Interviewer: A tyrosine sits on one helix of the site, with an aspartate beside it and a second tyrosine a turn away. The target is an HTH marR-type domain-containing protein from Phascolarctobacterium: MTHKLPIDAIKTLLIACHEAKRVVELQPPLPEGLTPGNLKVLDYIEYLERTAQPPKVSDIADLLQVTRPGITRLVGELQAINVIEKFSDEQDKRIVRLRMTDAGRKIHAYYIEQYHGWLATQLTDISEADINTTAATIAKLYQTMSTHKPALQGHAPTIRKRKEKNND

The starting design is a helical minibinder: DDVDEIKKILKEIKKQLKLVKKYAKKGDKKRLFQATIKFYELMARFLDAVDDSDDGDDDDIKELKEEYRRASSELYFIMQFYLLNQ

Folding the sequences together gives this model.
């Protein structure tokens, strides 16, 4: 390496990551039955309805690189709260596909479309290129910290509680 | 030309997206994030190249921007589920 980052820049990066964790906590709370995981499946179903066609469960599992049983569980959760439904394909009635219900469309509109739309109106001073660069930087940090052990010398120092004052 | 440069960047974006899908399926975290990092860097370069072109109303560039949006959406969904399963 021809260049080493100063420690102050490293500290700046780490505190920014701490703030980003807080940002996630500020998202609107989800109602009972809706989780971040099943909401993302609903969002993906909406995406495919709009850009291609309503998916089969296998389509979702294949694209998202997750197990079929994992997707089946999340789909079942969405069915249980009546935000998606199964239906037979028009061309081949043996094919079962998934689509949003009217209730599912309202959920998606409120928690995805309106919230992200609002946030987009608030972040007018942030360029899209800077967002991509930020994503790359965070991904680099995550990759480094998750795939490498720190090269620290010796064993972790011992920490001892100070003794309470006796008869003083 | 500007359109040719933008097409080349988009081609590299799609290559990295294929690698992201491959390494997510294999569970190869190191190579997954290598591809994701390059993807984001290329996405930023794509936007800079479009801005530099002064051809924002060009039909070819509009179509390339739509392909960019689709690639961005695909990465978003893949990485959301990958990170949730960690």
């Amino acid at each position: 390496m021809t260049h080493k980052l100063p420690i102050d820049a490293i500290k700046t990066l780490l505190i920014a990551c701490h703030e980003a964790k807080r940002v996630v906590e500020l998202q609107p709370p989800l109602p009972e039955g809706l989780t971040p995981g099943n909401l993302k499946v609903l969002d993906y179903i909406e995406y495919l309805e709009r850009t291609a066609q309503p998916p089969k469960v296998s389509d979702i599992a294949d694209l998202l690189q997750v197990t079929r049983p994992g997707i089946t569980r999340l789909v079942g959760e969405l069915q249980a709260i009546n935000v998606i439904e199964k239906f037979s394909d028009e061309q081949d009635k043996r094919i079962v596909r998934l689509r949003m219900t009217d209730a599912g469309r309202k959920i998606h509109a409120y928690y995805i479309e309106q919230y992200h739309g609002w946030l987009a109106t608030q972040l007018t001073d942030i360029s899209e290129a800077d967002i991509n660069t930020t994503a790359a930087t965070i991904a680099k940090l995550y990759q480094t910290m998750s795939t490498h052990k720190p090269a620290l010398q010796g064993h972790a120092p011992t920490i001892r509680k100070r003794k309470e004052k006796n008869n003083d | 030309d500007d359109v040719d440069e933008i097409k080349k960047i988009l081609k590299e974006i799609k290559k990295q997206l294929k690698l992201v899908k491959k390494y997510a399926k294999k569970g190869d975290k190191k190579r997954l994030f290598q591809a994701t990092i390059k993807f984001y860097e290329l996405m930023a370069r794509f936007l800079d190249a479009v801005d530099d072109s002064d051809d924002g109303d060009d039909d070819d560039i509009k179509e390339l921007k739509e392909e960019y949006r689709r690639a961005s959406s695909e990465l978003y969904f893949i990485m959301q589920f990958y990170l949730l399963n960690q």

How does it meet the target?

Designer: Its third helix lies against that tyrosine, target Tyr44, while its second follows another target helix from Glu128 to Thr147. All structures and outcomes here are computed rather than measured, with each effect reflecting how a model rates the predicted interface.

Interviewer: What does A24V+F77L do?

Designer: It is predicted to destabilize the complex greatly. Binder Val24 keeps alanine's contact with target Gln65. On the third helix, Phe77 spans target Asp43, Tyr44 and Tyr47, whereas leucine reaches only Tyr44. Losing a broad ring against the tyrosines may be the cost, though the edits are not separated.

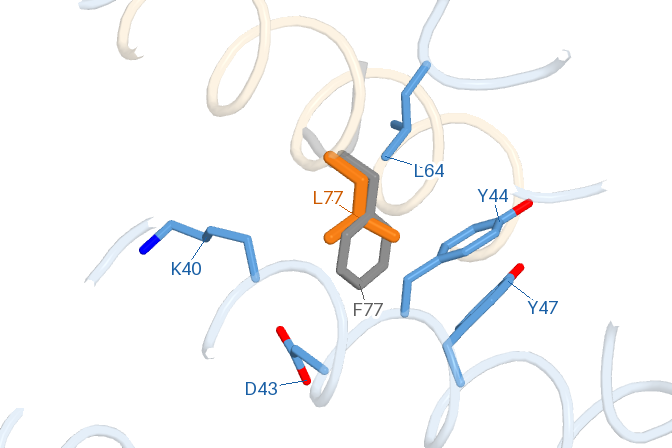
F77L near target Asp43, Tyr44 and Tyr47, with the old side chain gray, the new one orange and target residues blue. In every panel, a dashed line is a polar contact in that particular model; some don't hold up in repeat predictions, and the text doesn't count them.

Interviewer: And K21Q+K29Q+Y68L?

Designer: Computed binding holds about level. Binder position 21 loses a faint contact, and 29 trades packing on target Thr147 for a hydrogen bond to Ser146. Leu68 gives up tyrosine's hydrogen bonds to target Glu128 and Asn132, so those may be dispensable or offset.

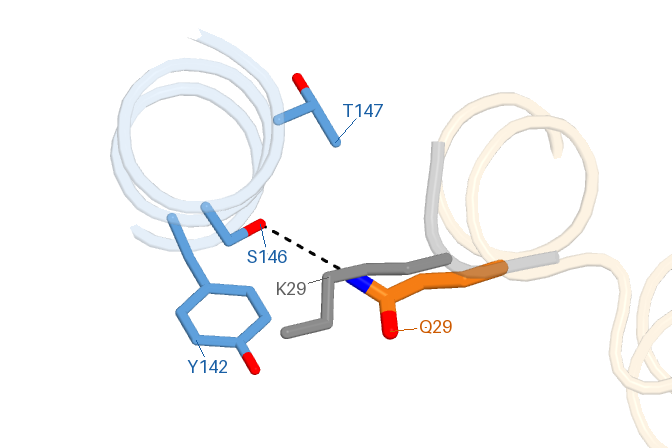
K29Q beside target Tyr142, Ser146 and Thr147.

Interviewer: What about K30Q+F33L?

Designer: This mutant ranks higher and becomes the parent sequence. On the second helix, Gln30 keeps the backbone hydrogen bond to target Gln143, and Leu33 meets target Tyr142 and Gln143 as phenylalanine does. Binder Ile37 now also reaches Gln143, hinting at a closer fit, but neither edit can be credited alone.

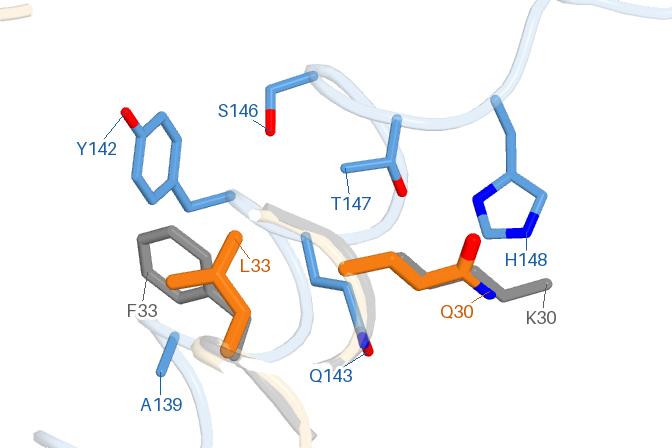
K30Q+F33L facing target Tyr142, Gln143 and Thr147.

Interviewer: How does F81G fare?

Designer: Predicted affinity decreases. Binder Phe81 nestles among target Lys40, Val41, Leu64 and Val66, while glycine only grazes Leu64. A new hydrogen bond from binder Asn85 to the backbone of target Gln65 apparently cannot replace that hydrophobic packing.

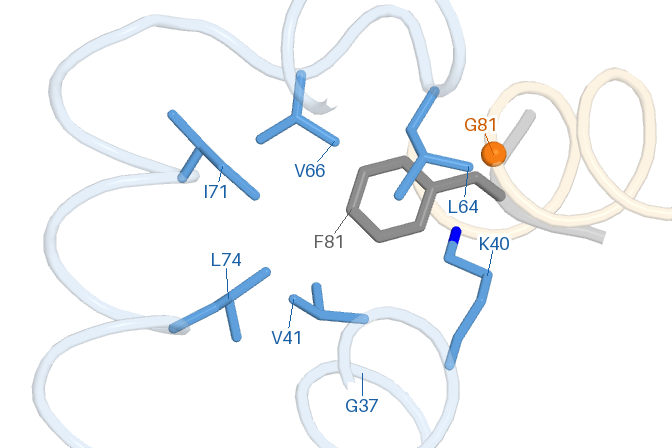
F81G among target Lys40, Val41, Leu64 and Val66.

Interviewer: And K11Q?

Designer: The ranking hardly moves. Neither side chain at this first-helix position makes lasting contact with the target, which probably explains it.

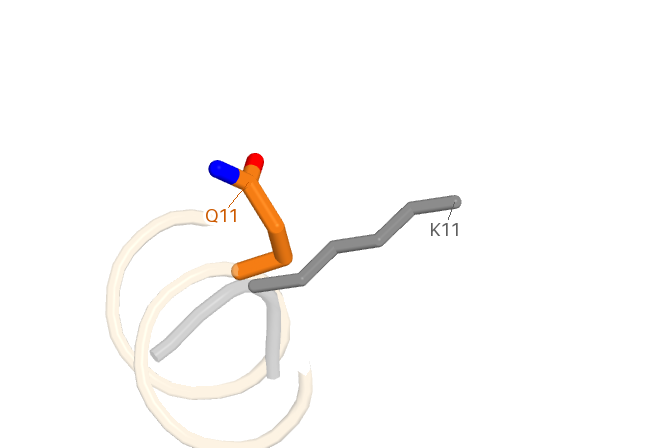
K11Q, with no target residue near enough to draw.

Interviewer: What happens with Y40Q+I78V+N85Q?

Designer: There is a large predicted loss. Binder Tyr40 lies over target Ala135 and Ala136, whose small side chains leave room for a ring. Glutamine keeps both contacts and adds a hydrogen bond to Ala136's backbone, but may cover that patch less well. Val78 still brushes target Leu63 and Leu64, and Gln85 settles against target Val66. The contacts single out no cause.

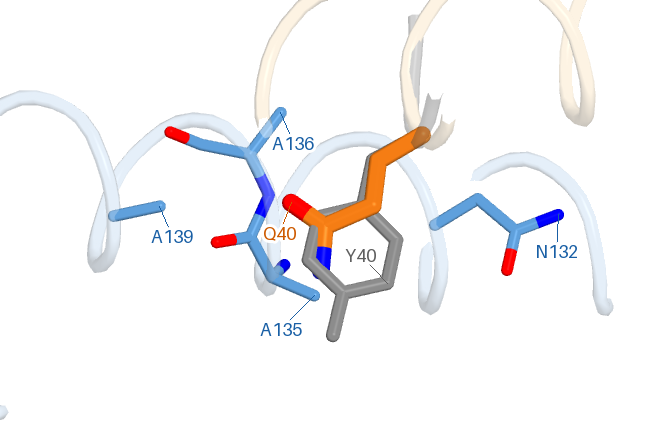
Y40Q over target Ala135 and Ala136.

Interviewer: And K29D+Y40L+Q80E?

Designer: Computed binding goes down sharply. Binder Asp29 loses lysine's contacts with target Tyr142 and Thr147. Glu80 still rests on target Lys40 but brings a negative charge near Asp43, which may repel it. Leu40 keeps the alanine contacts without a ring. Any of these could contribute.

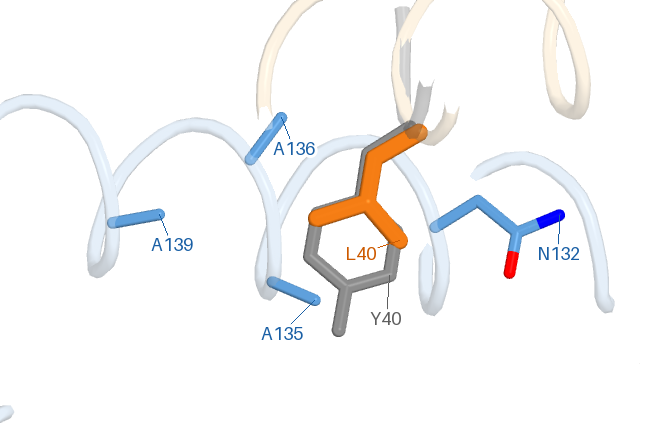
Y40L over target Ala135 and Ala136.

Interviewer: What comes of Q34T+F39M+I78V?

Designer: A predicted gain, and all three edits enter the parent sequence. Binder Thr34 hydrogen-bonds to target Gln143, which glutamine only skims. Position 39 stays off the interface, and Val78 lightly touches target Leu64 but no longer Leu63. The new bond is a plausible cause, though not an isolated one.

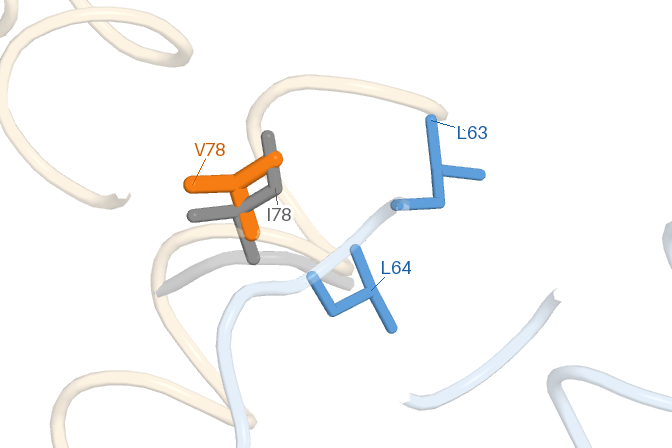
I78V next to target Leu63 and Leu64.

Interviewer: How about K29L?

Designer: Predicted affinity is essentially unchanged. Leucine keeps the packing that binder Lys29 now makes on target Tyr142 and drops its hydrogen bond to Ser146, suggesting that bond matters little.

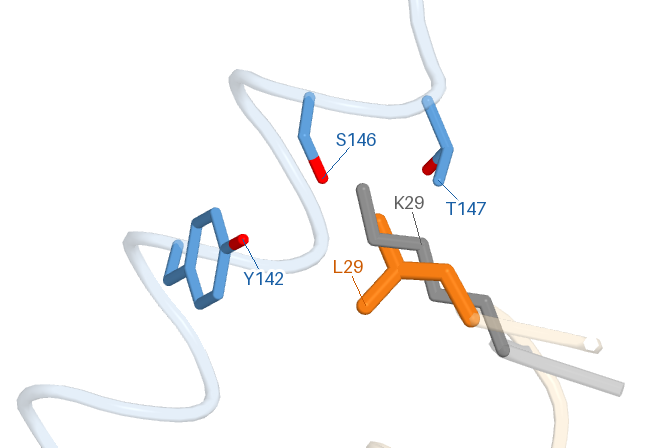
K29L beside target Tyr142 and Ser146.

Interviewer: And M43H+R70Q+F81Q?

Designer: The mutant ranks far lower. Binder His43 adds a hydrogen bond to methionine's contact with target Asn132, and position 70 stays marginal at target Tyr47. In this parent sequence Phe81 touches target Val41, Tyr44, Leu64, Val66 and Ile71, of which glutamine retains only Leu64. As with glycine, poor filling of this pocket is the likely problem, though the other edits may contribute.

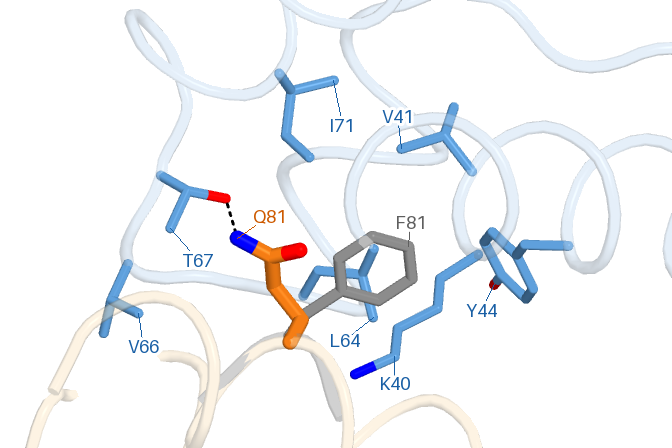
F81Q among target Val41, Tyr44, Leu64, Val66 and Ile71.

Interviewer: What does K29L+T34N+M43L do?

Designer: It yields no clear predicted gain or loss. Binder Leu29 again keeps target Tyr142 without the Ser146 bond. Asn34 preserves threonine's hydrogen bond to target Gln143, and Leu43 takes over methionine's packing on target Asn132. These two seem to do the same jobs as before.

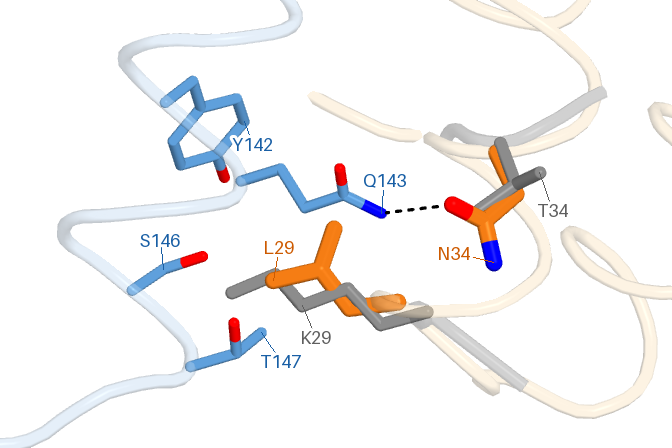
K29L+T34N near target Tyr142, Gln143 and Ser146.

Interviewer: And F77H+L84F?

Designer: That pair is predicted to destabilize the complex. Binder His77 still meets target Asp43, Tyr44 and Tyr47, but its smaller, more polar ring may suit them less than phenylalanine's. Phe84 loses leucine's slight touch on target Gly37, so it could share responsibility.

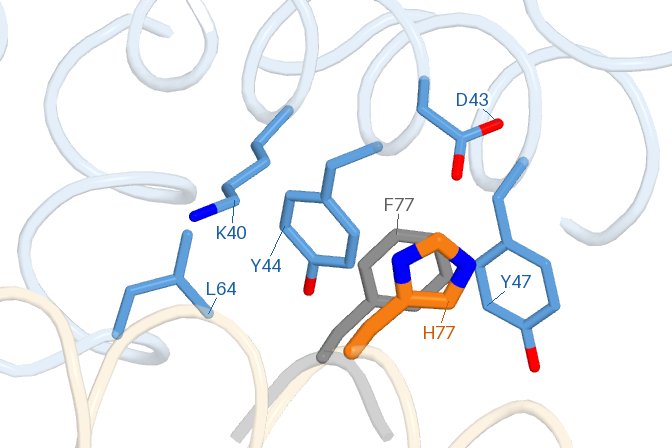
F77H against target Asp43, Tyr44 and Tyr47.

Interviewer: What about E41P?

Designer: Computed binding goes down. Binder Glu41 forms a salt bridge with target Lys140, which proline exchanges for packing on Ala136. Proline also lacks the backbone hydrogen a helix needs, so distortion may add to the lost charge pairing.

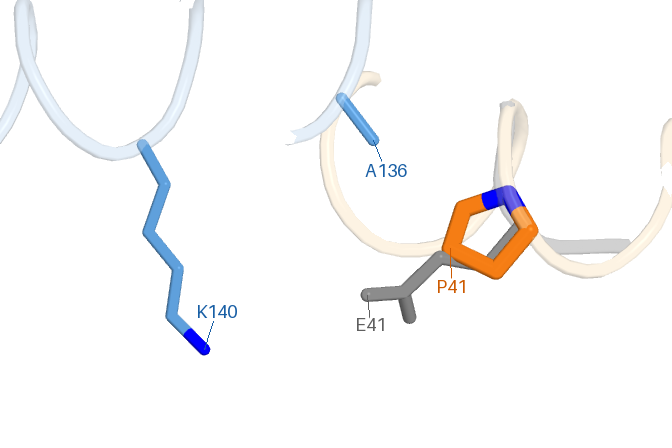
E41P near target Ala136 and Lys140.

Interviewer: How does L33M+A44S fare?

Designer: It ranks alongside the parent sequence. Binder Met33 adds target Ala139 to leucine's contacts. Ser44 stays on target Ala129 and gains hydrogen bonds to its backbone and to Thr133. The contacts do not explain why these additions bring no predicted benefit.

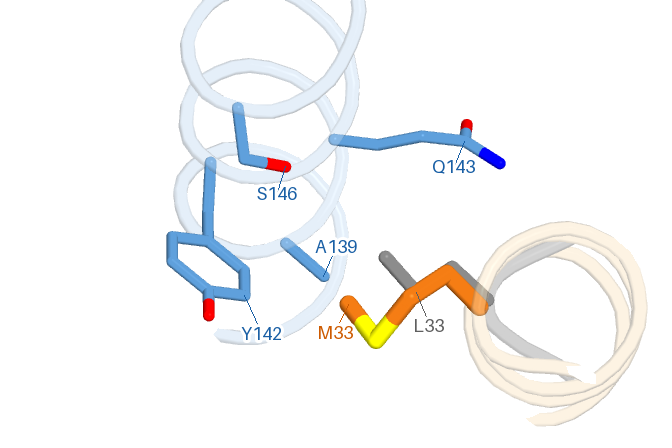
L33M facing target Ala139, Tyr142 and Gln143.

Interviewer: And L33Y?

Designer: Predicted affinity increases, and Tyr33 joins the parent sequence. It keeps target Tyr142 and Gln143 and extends to Ala139, while binder Gln30 gains a hydrogen bond to Gln143 and packing on Thr147. The methionine mutant makes those contacts too, so tyrosine's shape or hydroxyl may matter. A ring alone seems insufficient, since phenylalanine gives way to leucine in a higher-ranking mutant.

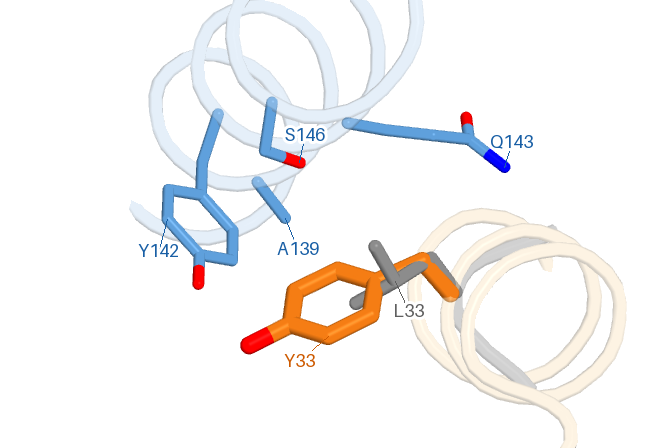
L33Y facing target Ala139, Tyr142 and Gln143.

Interviewer: What happens with M43S+L47R+F77H?

Designer: The result is a predicted loss. Binder Ser43 still touches target Asn132. Arg47 keeps leucine's packing on target Glu128 and Ala129 and adds a salt bridge to Glu128, while binder Tyr68 loses its hydrogen bond there. His77 retains phenylalanine's partners, yet appears again in a lower-ranking mutant, making it a suspect without proving it responsible.

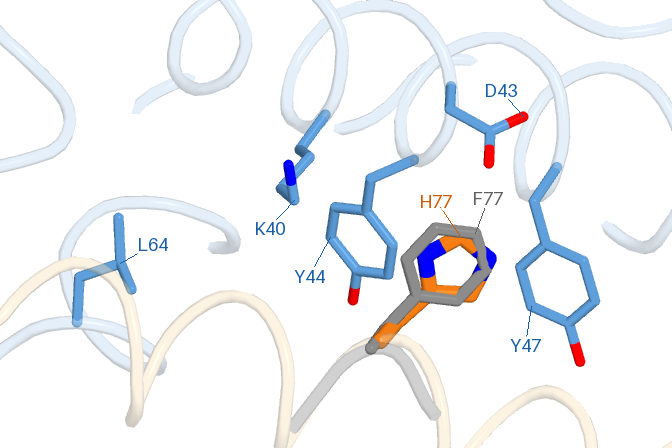
F77H against target Asp43, Tyr44 and Tyr47.

Interviewer: Which design ranks highest overall?

Designer: The one carrying K30Q+F33Y+Q34T+F39M+I78V. It ranks far above the start and has a confidently predicted interface: DDVDEIKKILKEIKKQLKLVKKYAKKGDKQRLYTATIKMYELMARFLDAVDDSDDGDDDDIKELKEEYRRASSELYFVMQFYLLNQ

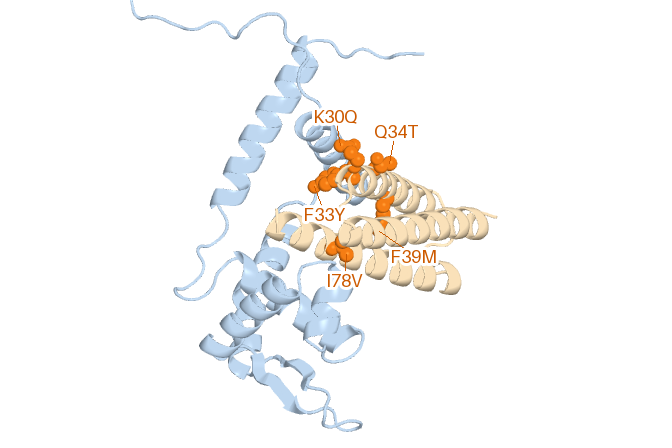
The final complex, with the target pale blue, the binder pale orange and side chains that differ from the start as orange spheres.

Interviewer: So what does this target want from a binder?

Designer: On the binder's third helix, the predictions favor a large hydrophobic side chain at 81, filling the pocket by target Val41 and Leu64, and probably phenylalanine at 77 against target Tyr44 and Tyr47. On the second helix, they favor Tyr33 across target Ala139, Tyr142 and Gln143, and Glu41 opposite target Lys140. With less certainty, they support hydrogen-bonding residues at 30 and 34 for target Gln143, and Tyr40 over the target's two alanines. Binder position 11 accepts glutamine, and 29 accepts leucine.

The predictions argue against glycine or a polar residue at 81 and proline at 41. More tentatively, they disfavor smaller replacements at 40 or 77 and an acid at 80, near target Asp43. Extra hydrogen bonds or salt bridges do not reliably raise computed binding, especially when hydrophobic packing is lost alongside them.